# Side-chain swaps in a minibinder against a DinB family protein

Target, a DinB family protein from a Flavobacteriales bacterium: MIAHAQLQFDELLGLVARMEQQDFTAPVPVLSNASISQHLRHILEFYICLMDAEGYTVDYDARKRDKSLETDRDATLTKLRQLRTWIAQQDRDVALTLIADHSYDGSSCERMTTSLFRELAYAFDHAIHHMALLRIGIAQQYPLLLLDPNFGVAPSTIRDRLKCAR

Starting minibinder, 78 residues: GDDDDDDDDDDEEDRLFDAQYHLMEIFERNAGNDDALLKALKEFLEKLKNEGFSEEFIEELKELMELYLEDLEEAASQ

Folding the sequences together gives this model.
Amino acid sequence: MIAHAQLQFDELLGLVARMEQQDFTAPVPVLSNASISQHLRHILEFYICLMDAEGYTVDYDARKRDKSLETDRDATLTKLRQLRTWIAQQDRDVALTLIADHSYDGSSCERMTTSLFRELAYAFDHAIHHMALLRIGIAQQYPLLLLDPNFGVAPSTIRDRLKCAR
Amino acid sequence: GDDDDDDDDDDEEDRLFDAQYHLMEIFERNAGNDDALLKALKEFLEKLKNEGFSEEFIEELKELMELYLEDLEEAASQ
């Protein structure tokens, strides 16, 4: 898990470092005018919930919002580096309490036992979904940003590609 | 106040990304079972209409998911 998350952050760093500020924040029509930066902010804020979890409690729906991660490319790069370092330091699992929302309006919640490594796996999978949409947006709007073919592809799918004679 | 101006925009953005995420999960959970996939998709899209998502927004989601499926099929065959 930790190694896969580090590679994911290397992919995100590589993308953001190659984008100009204006392209980072510009609407992408195929993504319903969401920007690359909005997707990056949502990816990062889930991981930030884990890094900043106080009292061993995680609530992604009540996560602190940081507009600089959506508006400032350099701030996003700084946070990406900080999170990558923090991920690399996680060598032991830790019990956590998750507050889960069962509706789109946030009207109901449950408290569940979970762990840091289970939540890192969730944050990783959540990021993969955003990265798959980013691939589509970048392929249409910024095709000269040549993404790695495995950008936004799950590790299990990559292993299946290596096994298949196609 | 830098929090006050952004709350409504953040809620709309969250609704968009949540709908996209759940729709992508439906494809993953029902991979290899076309009948279950179609049933789950119809139910989820109807749920979005009942929750107040516009028909225009739902059509944009459908178009994006078609591109997502094409991307997945291309990745699996290449």

The binder's helix 1 lay against target His39, His42, His126, His129 and His130, with its aspartates reaching target Arg63, Arg65 and Lys67. Helix 3 met target Ala132, Leu133, Arg135 and Ile136. Below, residues belong to the binder unless assigned to the target.

All structures and effects on binding came from computation, not laboratory measurement.

## Asp28 and Ile64

With aspartate in place of Glu28 and isoleucine in place of Leu64, predicted binding matched the running best, initially the starting design. Asp28 kept the hydrogen bond to target His129 without packing against it, while Ile64 held target Leu133 but left Ile136. Neither swap was kept.

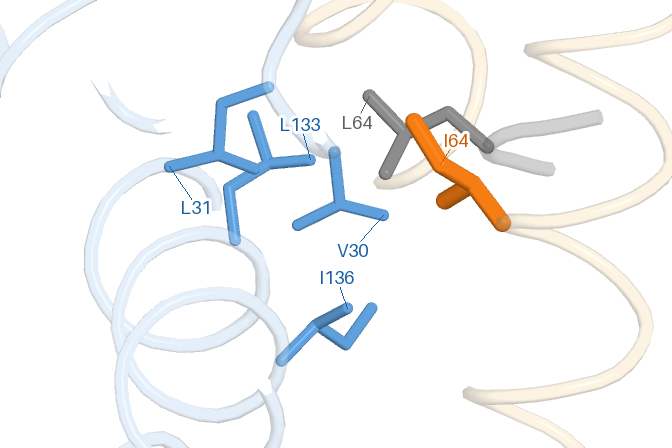
Isoleucine (orange) in place of Leu64 (gray), near target Leu133 and Ile136 (blue). Dashes in these pictures mark polar contacts in a single prediction; the text follows the consensus of the predictions, so the two can differ.

## Asn17 and Lys21

Carrying asparagine in place of Phe17 and lysine in place of Tyr21, the modelled complex appeared far less stable. Both rings had rested against the target's histidines, and no reliable pose remained. Lost packing was a likely cause, though neither swap was isolated.

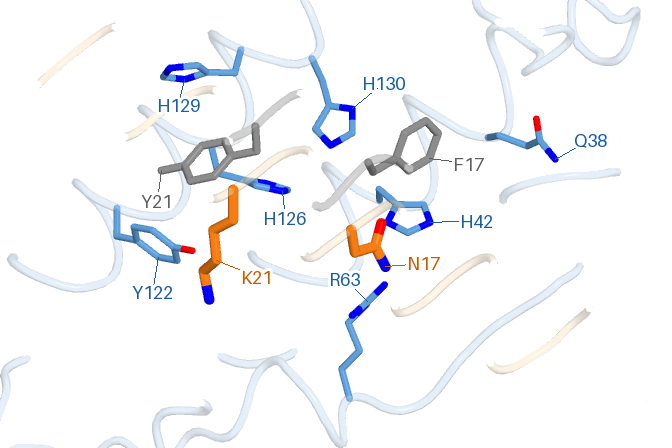
Asn17 and Lys21, overlaid on the earlier pose, near target His42, His126 and His130.

## His13 and Thr17

Histidine in place of Glu13, with threonine in place of Phe17, sharply lowered predicted affinity. Glu13 had hydrogen-bonded to target Gln38, and the binder could no longer be placed reliably. This second setback without Phe17 suggested that its ring was an anchor.

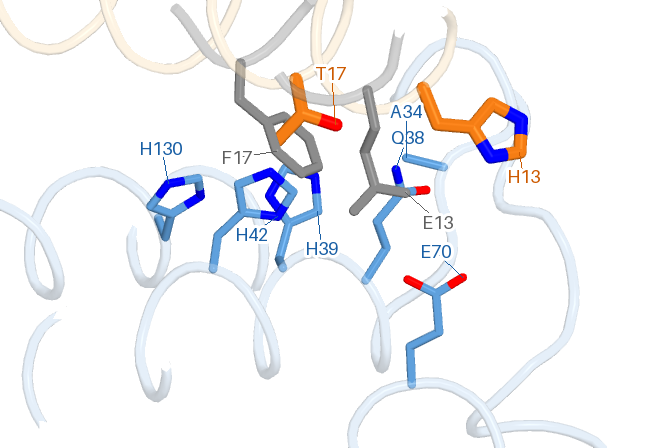
His13 and Thr17 near target Gln38, His39 and His42.

## Gln21 and Thr24

For glutamine in place of Tyr21 and threonine in place of Met24, the computed verdict was far worse. Position 21 lost target His126 and position 24 lost target His129, so the smaller side chains probably covered the histidines too sparsely.

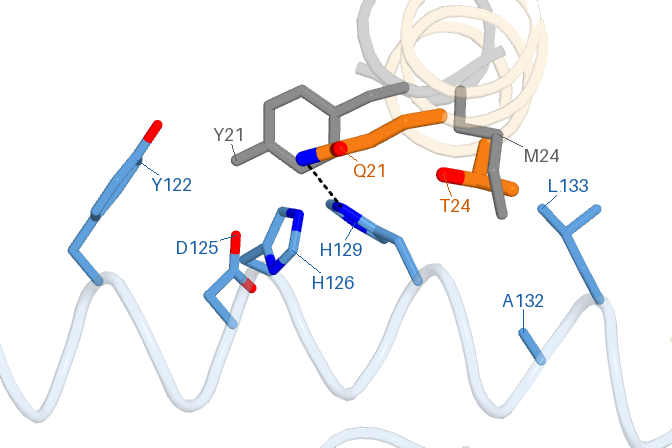
Gln21 and Thr24 near target His126, His129 and Leu133.

## Trp21 and Arg51

In silico, tryptophan in place of Tyr21 and arginine in place of Glu51 left affinity on par with the running best. Trp21 added packing against target Tyr122 and a hydrogen bond to target His129, without evident benefit. Position 51 made no lasting contact, and the pair was dropped.

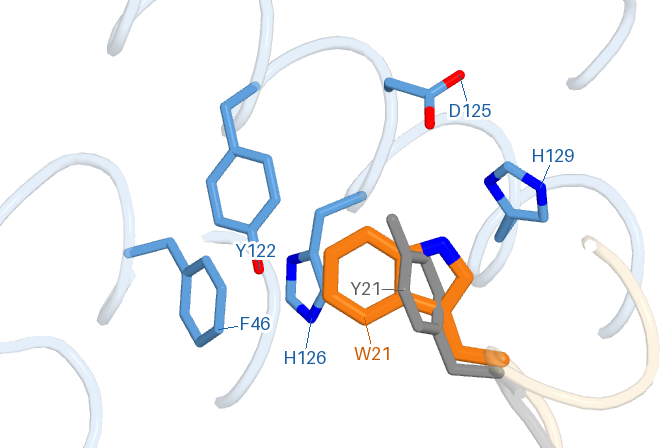
Trp21 near target Tyr122, His126 and His129.

## Glu6 and Val14

The candidate with glutamate in place of Asp6 and valine in place of Asp14 was predicted to bind about equally well and was set aside. Glu6 only grazed target Lys67, and Val14 gave up salt bridges to target Arg63 and Arg65, which therefore seemed dispensable.

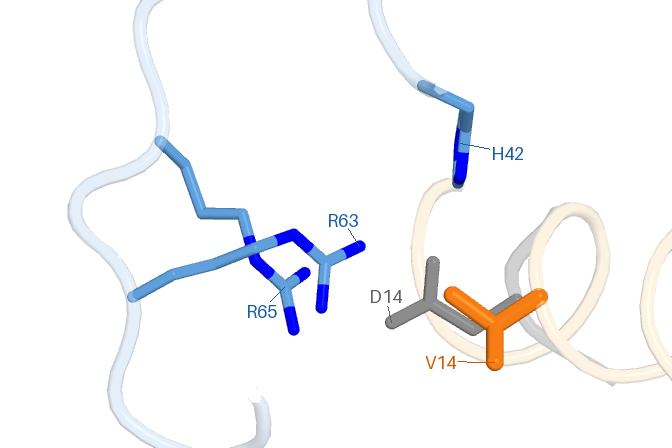
Val14 near target His42, Arg63 and Arg65.

## Ile24 and Asn60

Carrying isoleucine in place of Met24 and asparagine in place of Glu60, the modelled complex appeared as stable as the running best. Ile24 preserved packing against target His129 and Leu133, while Asn60 lost the hydrogen bond to target Ser32. Neither was retained.

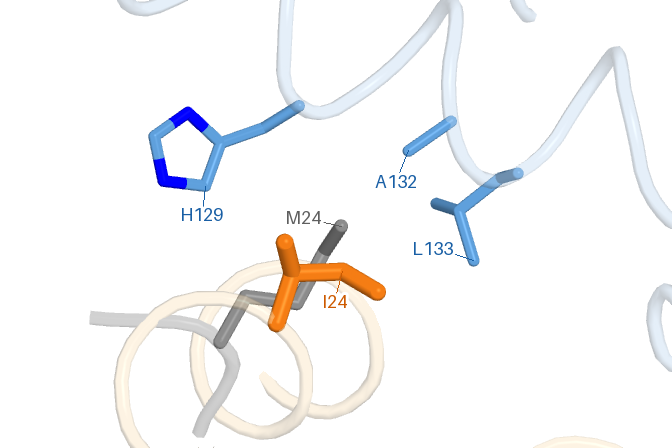
Ile24 near target His129, Ala132 and Leu133.

## Trp17 and Gln75

Tryptophan in place of Phe17 and glutamine in place of Ala75 neither raised nor lowered predicted affinity, and were not adopted. Trp17 kept the histidine contacts, suggesting that another aromatic ring could serve. Gln75 traded a backbone hydrogen bond to target Arg161 for contact with target Val153.

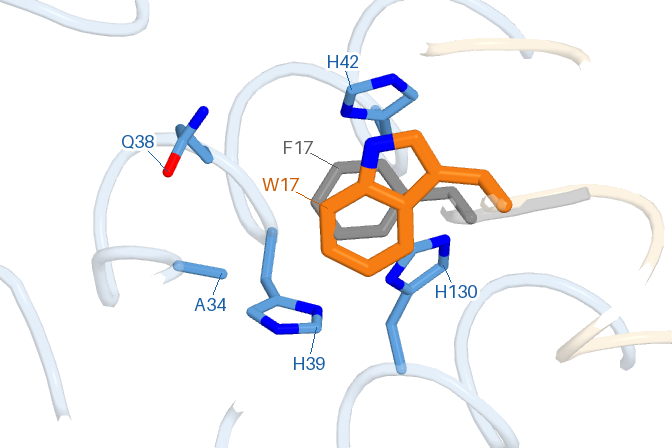
Trp17 near target His39, His42 and His130.

## Asp25 and Asp60

Aspartate in place of both Glu25 and Glu60 gave a prediction that was, in a word, worse. Asp25 escaped the like charge of target Asp125, and Asp60 still bonded to target Ser32, so these contacts did not explain the decline. Elsewhere, Ala75 lost its bond to target Arg161.

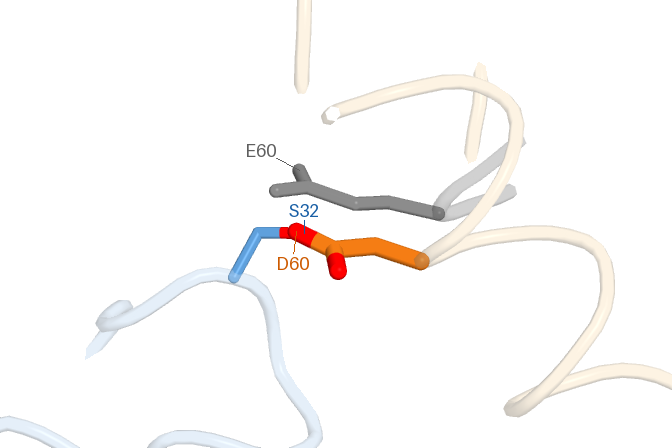
Asp60 beside target Ser32.

## Tyr13 and Trp71

With tyrosine in place of Glu13 and tryptophan in place of Asp71, computed affinity stayed level, and the starting design stood. Tyr13 kept the hydrogen bond to target Gln38. Trp71 exchanged a salt bridge with target Arg135 for packing against target Ala132, Arg135, Gly152 and Val153.

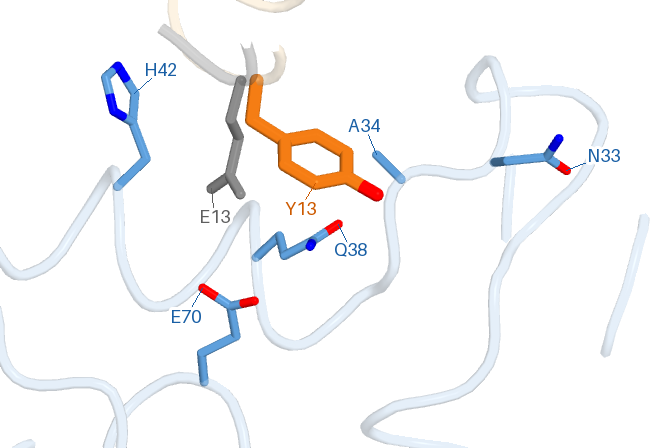
Tyr13 near target Ala34 and Gln38.

## Phe71 and Leu76

The candidate with phenylalanine in place of Asp71 and leucine in place of Ala76 was predicted to bind tighter and became the running best. Phe71 replaced the salt bridge with packing against target Ala132, Arg135 and Val153, while Leu76 brushed target Ile158. Nonpolar burial plausibly helped, though Trp71 had made similar contacts in a neutral pair.

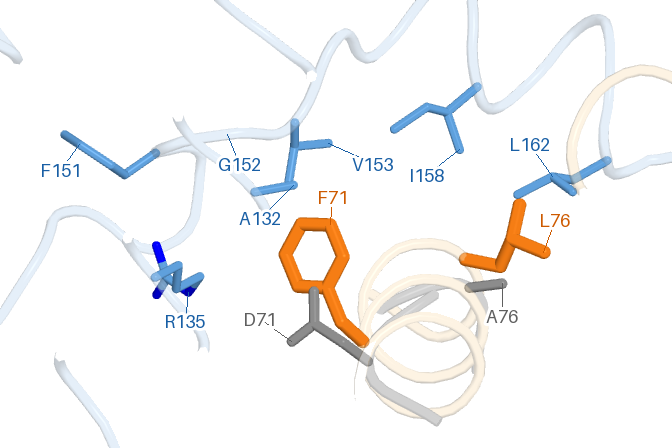
Phe71 and Leu76 near target Arg135, Val153 and Ile158.

## Leu60 and Arg76

Carrying leucine in place of Glu60 and arginine in place of Leu76, the modelled complex appeared much less stable. Leu60 lay against target Val30 and Ser32 without the former hydrogen bond, and Arg76 found no steady partner. The binder shifted, breaking helix 1 links to target Gln38 and Lys67.

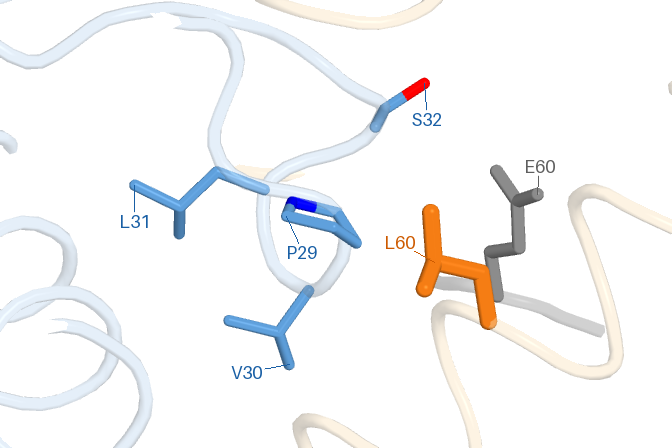
Leu60 near target Val30 and Ser32.

## Glu21 and Tyr75

Glutamate in place of Tyr21, with tyrosine in place of Ala75, raised predicted affinity, and both were carried forward. Where Tyr21 had packed, Glu21 hydrogen-bonded to target His126 and His130. Tyr75 reached beyond target Val153 to Thr157 and Arg161, and hydrogen-bonded to target Asn150. Either carboxylate–histidine pairing or the ring's broader coverage could explain the gain.

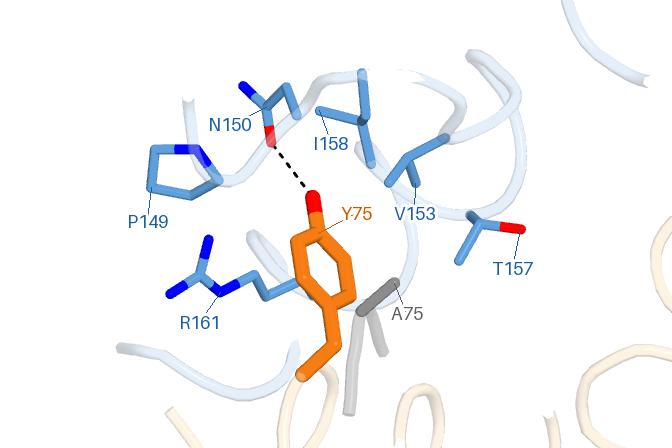
Tyr75 near target Asn150, Val153, Thr157 and Arg161.

## Ile24 and Gln68

For isoleucine in place of Met24 and glutamine in place of Tyr68, the computed verdict was far worse. Met24 had touched target His129, Ala132 and Leu133, and Tyr68 target Ala132 and Ile136. With no trustworthy pose, the contacts could not apportion blame.

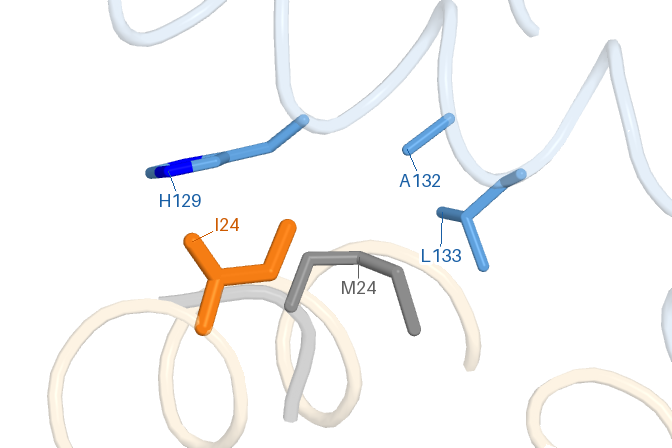
Ile24, overlaid on the earlier pose, near target His129, Ala132 and Leu133.

## Lys75 and Glu76

In silico, affinity declined steeply with lysine in place of Tyr75 and glutamate in place of Leu76. The binder moved, and Lys75 lost target Asn150 and Thr157. Leu76 had by then rested against target Asp160 and Arg161, whereas Glu76 only skimmed the latter. Charged side chains apparently covered this patch poorly.

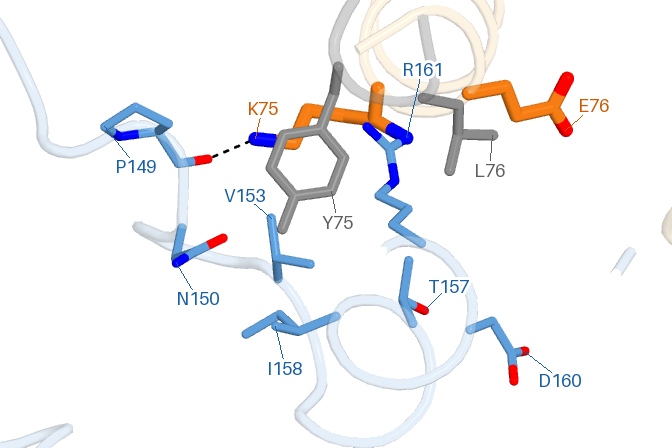
Lys75 and Glu76 near target Asn150, Asp160 and Arg161.

## Ala11 and Gln68

The candidate with alanine in place of Asp11 and glutamine in place of Tyr68 was predicted to bind tighter and became the running best. Gln68 traded packing for a hydrogen bond to target Arg135. Position 11 had no steady contact before or after, though an indirect contribution remained possible. Gln68 was thus acceptable alongside Ala11 and Met24.

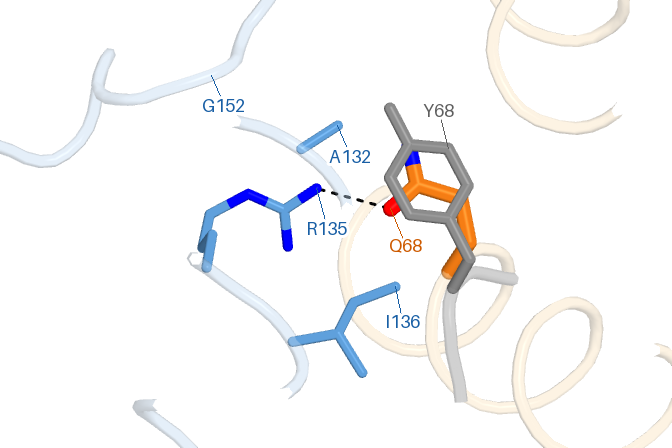
Gln68 near target Ala132, Arg135 and Ile136.

## Ile24 and Lys25

Carrying isoleucine in place of Met24 and lysine in place of Glu25, the modelled complex appeared far less stable. Both original residues had touched target His129, and no dependable pose emerged. Ile24 had been tolerated in the starting design, so its branched shape may have suited the remodelled interface less well, although the charge reversal could also have mattered.

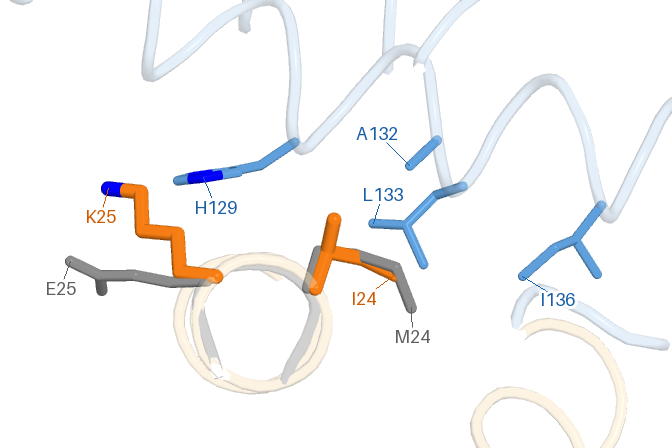
Ile24 and Lys25, overlaid on the earlier pose, near target His129 and Leu133.

## The resulting design

The overall best carried Ala11, Glu21, Gln68, Phe71, Tyr75 and Leu76. It was predicted to bind far better than the start, with a confidently modelled interface.

Final sequence: GDDDDDDDDDAEEDRLFDAQEHLMEIFERNAGNDDALLKALKEFLEKLKNEGFSEEFIEELKELMELQLEFLEEYLSQ

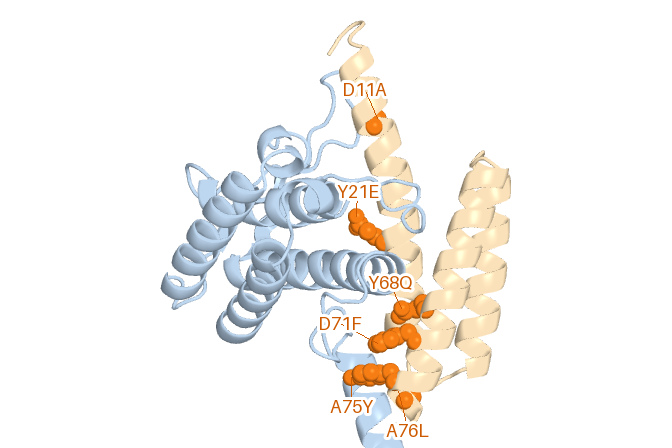
The final complex, with the target pale blue, the binder pale orange and changed side chains as orange spheres.

## What this target wants

On helix 1, the predictions favored an aromatic ring at 17 against the target's histidines and flexible methionine at 24 beside target His129 and Leu133. Position 21 accepted large rings, while the best design used a hydrogen-bonding glutamate.

On helix 3, they favored Glu60 bonding to target Ser32, Gln68 and Phe71 around target Arg135, and bulky, uncharged Tyr75 and Leu76 over the target's stretch from Asn150 to Arg161.

They disfavored small polar residues at 17, charged residues at 75 and 76, and isoleucine at 24 in the later designs. Because every swap came in a pair, each single-position preference remained an inference.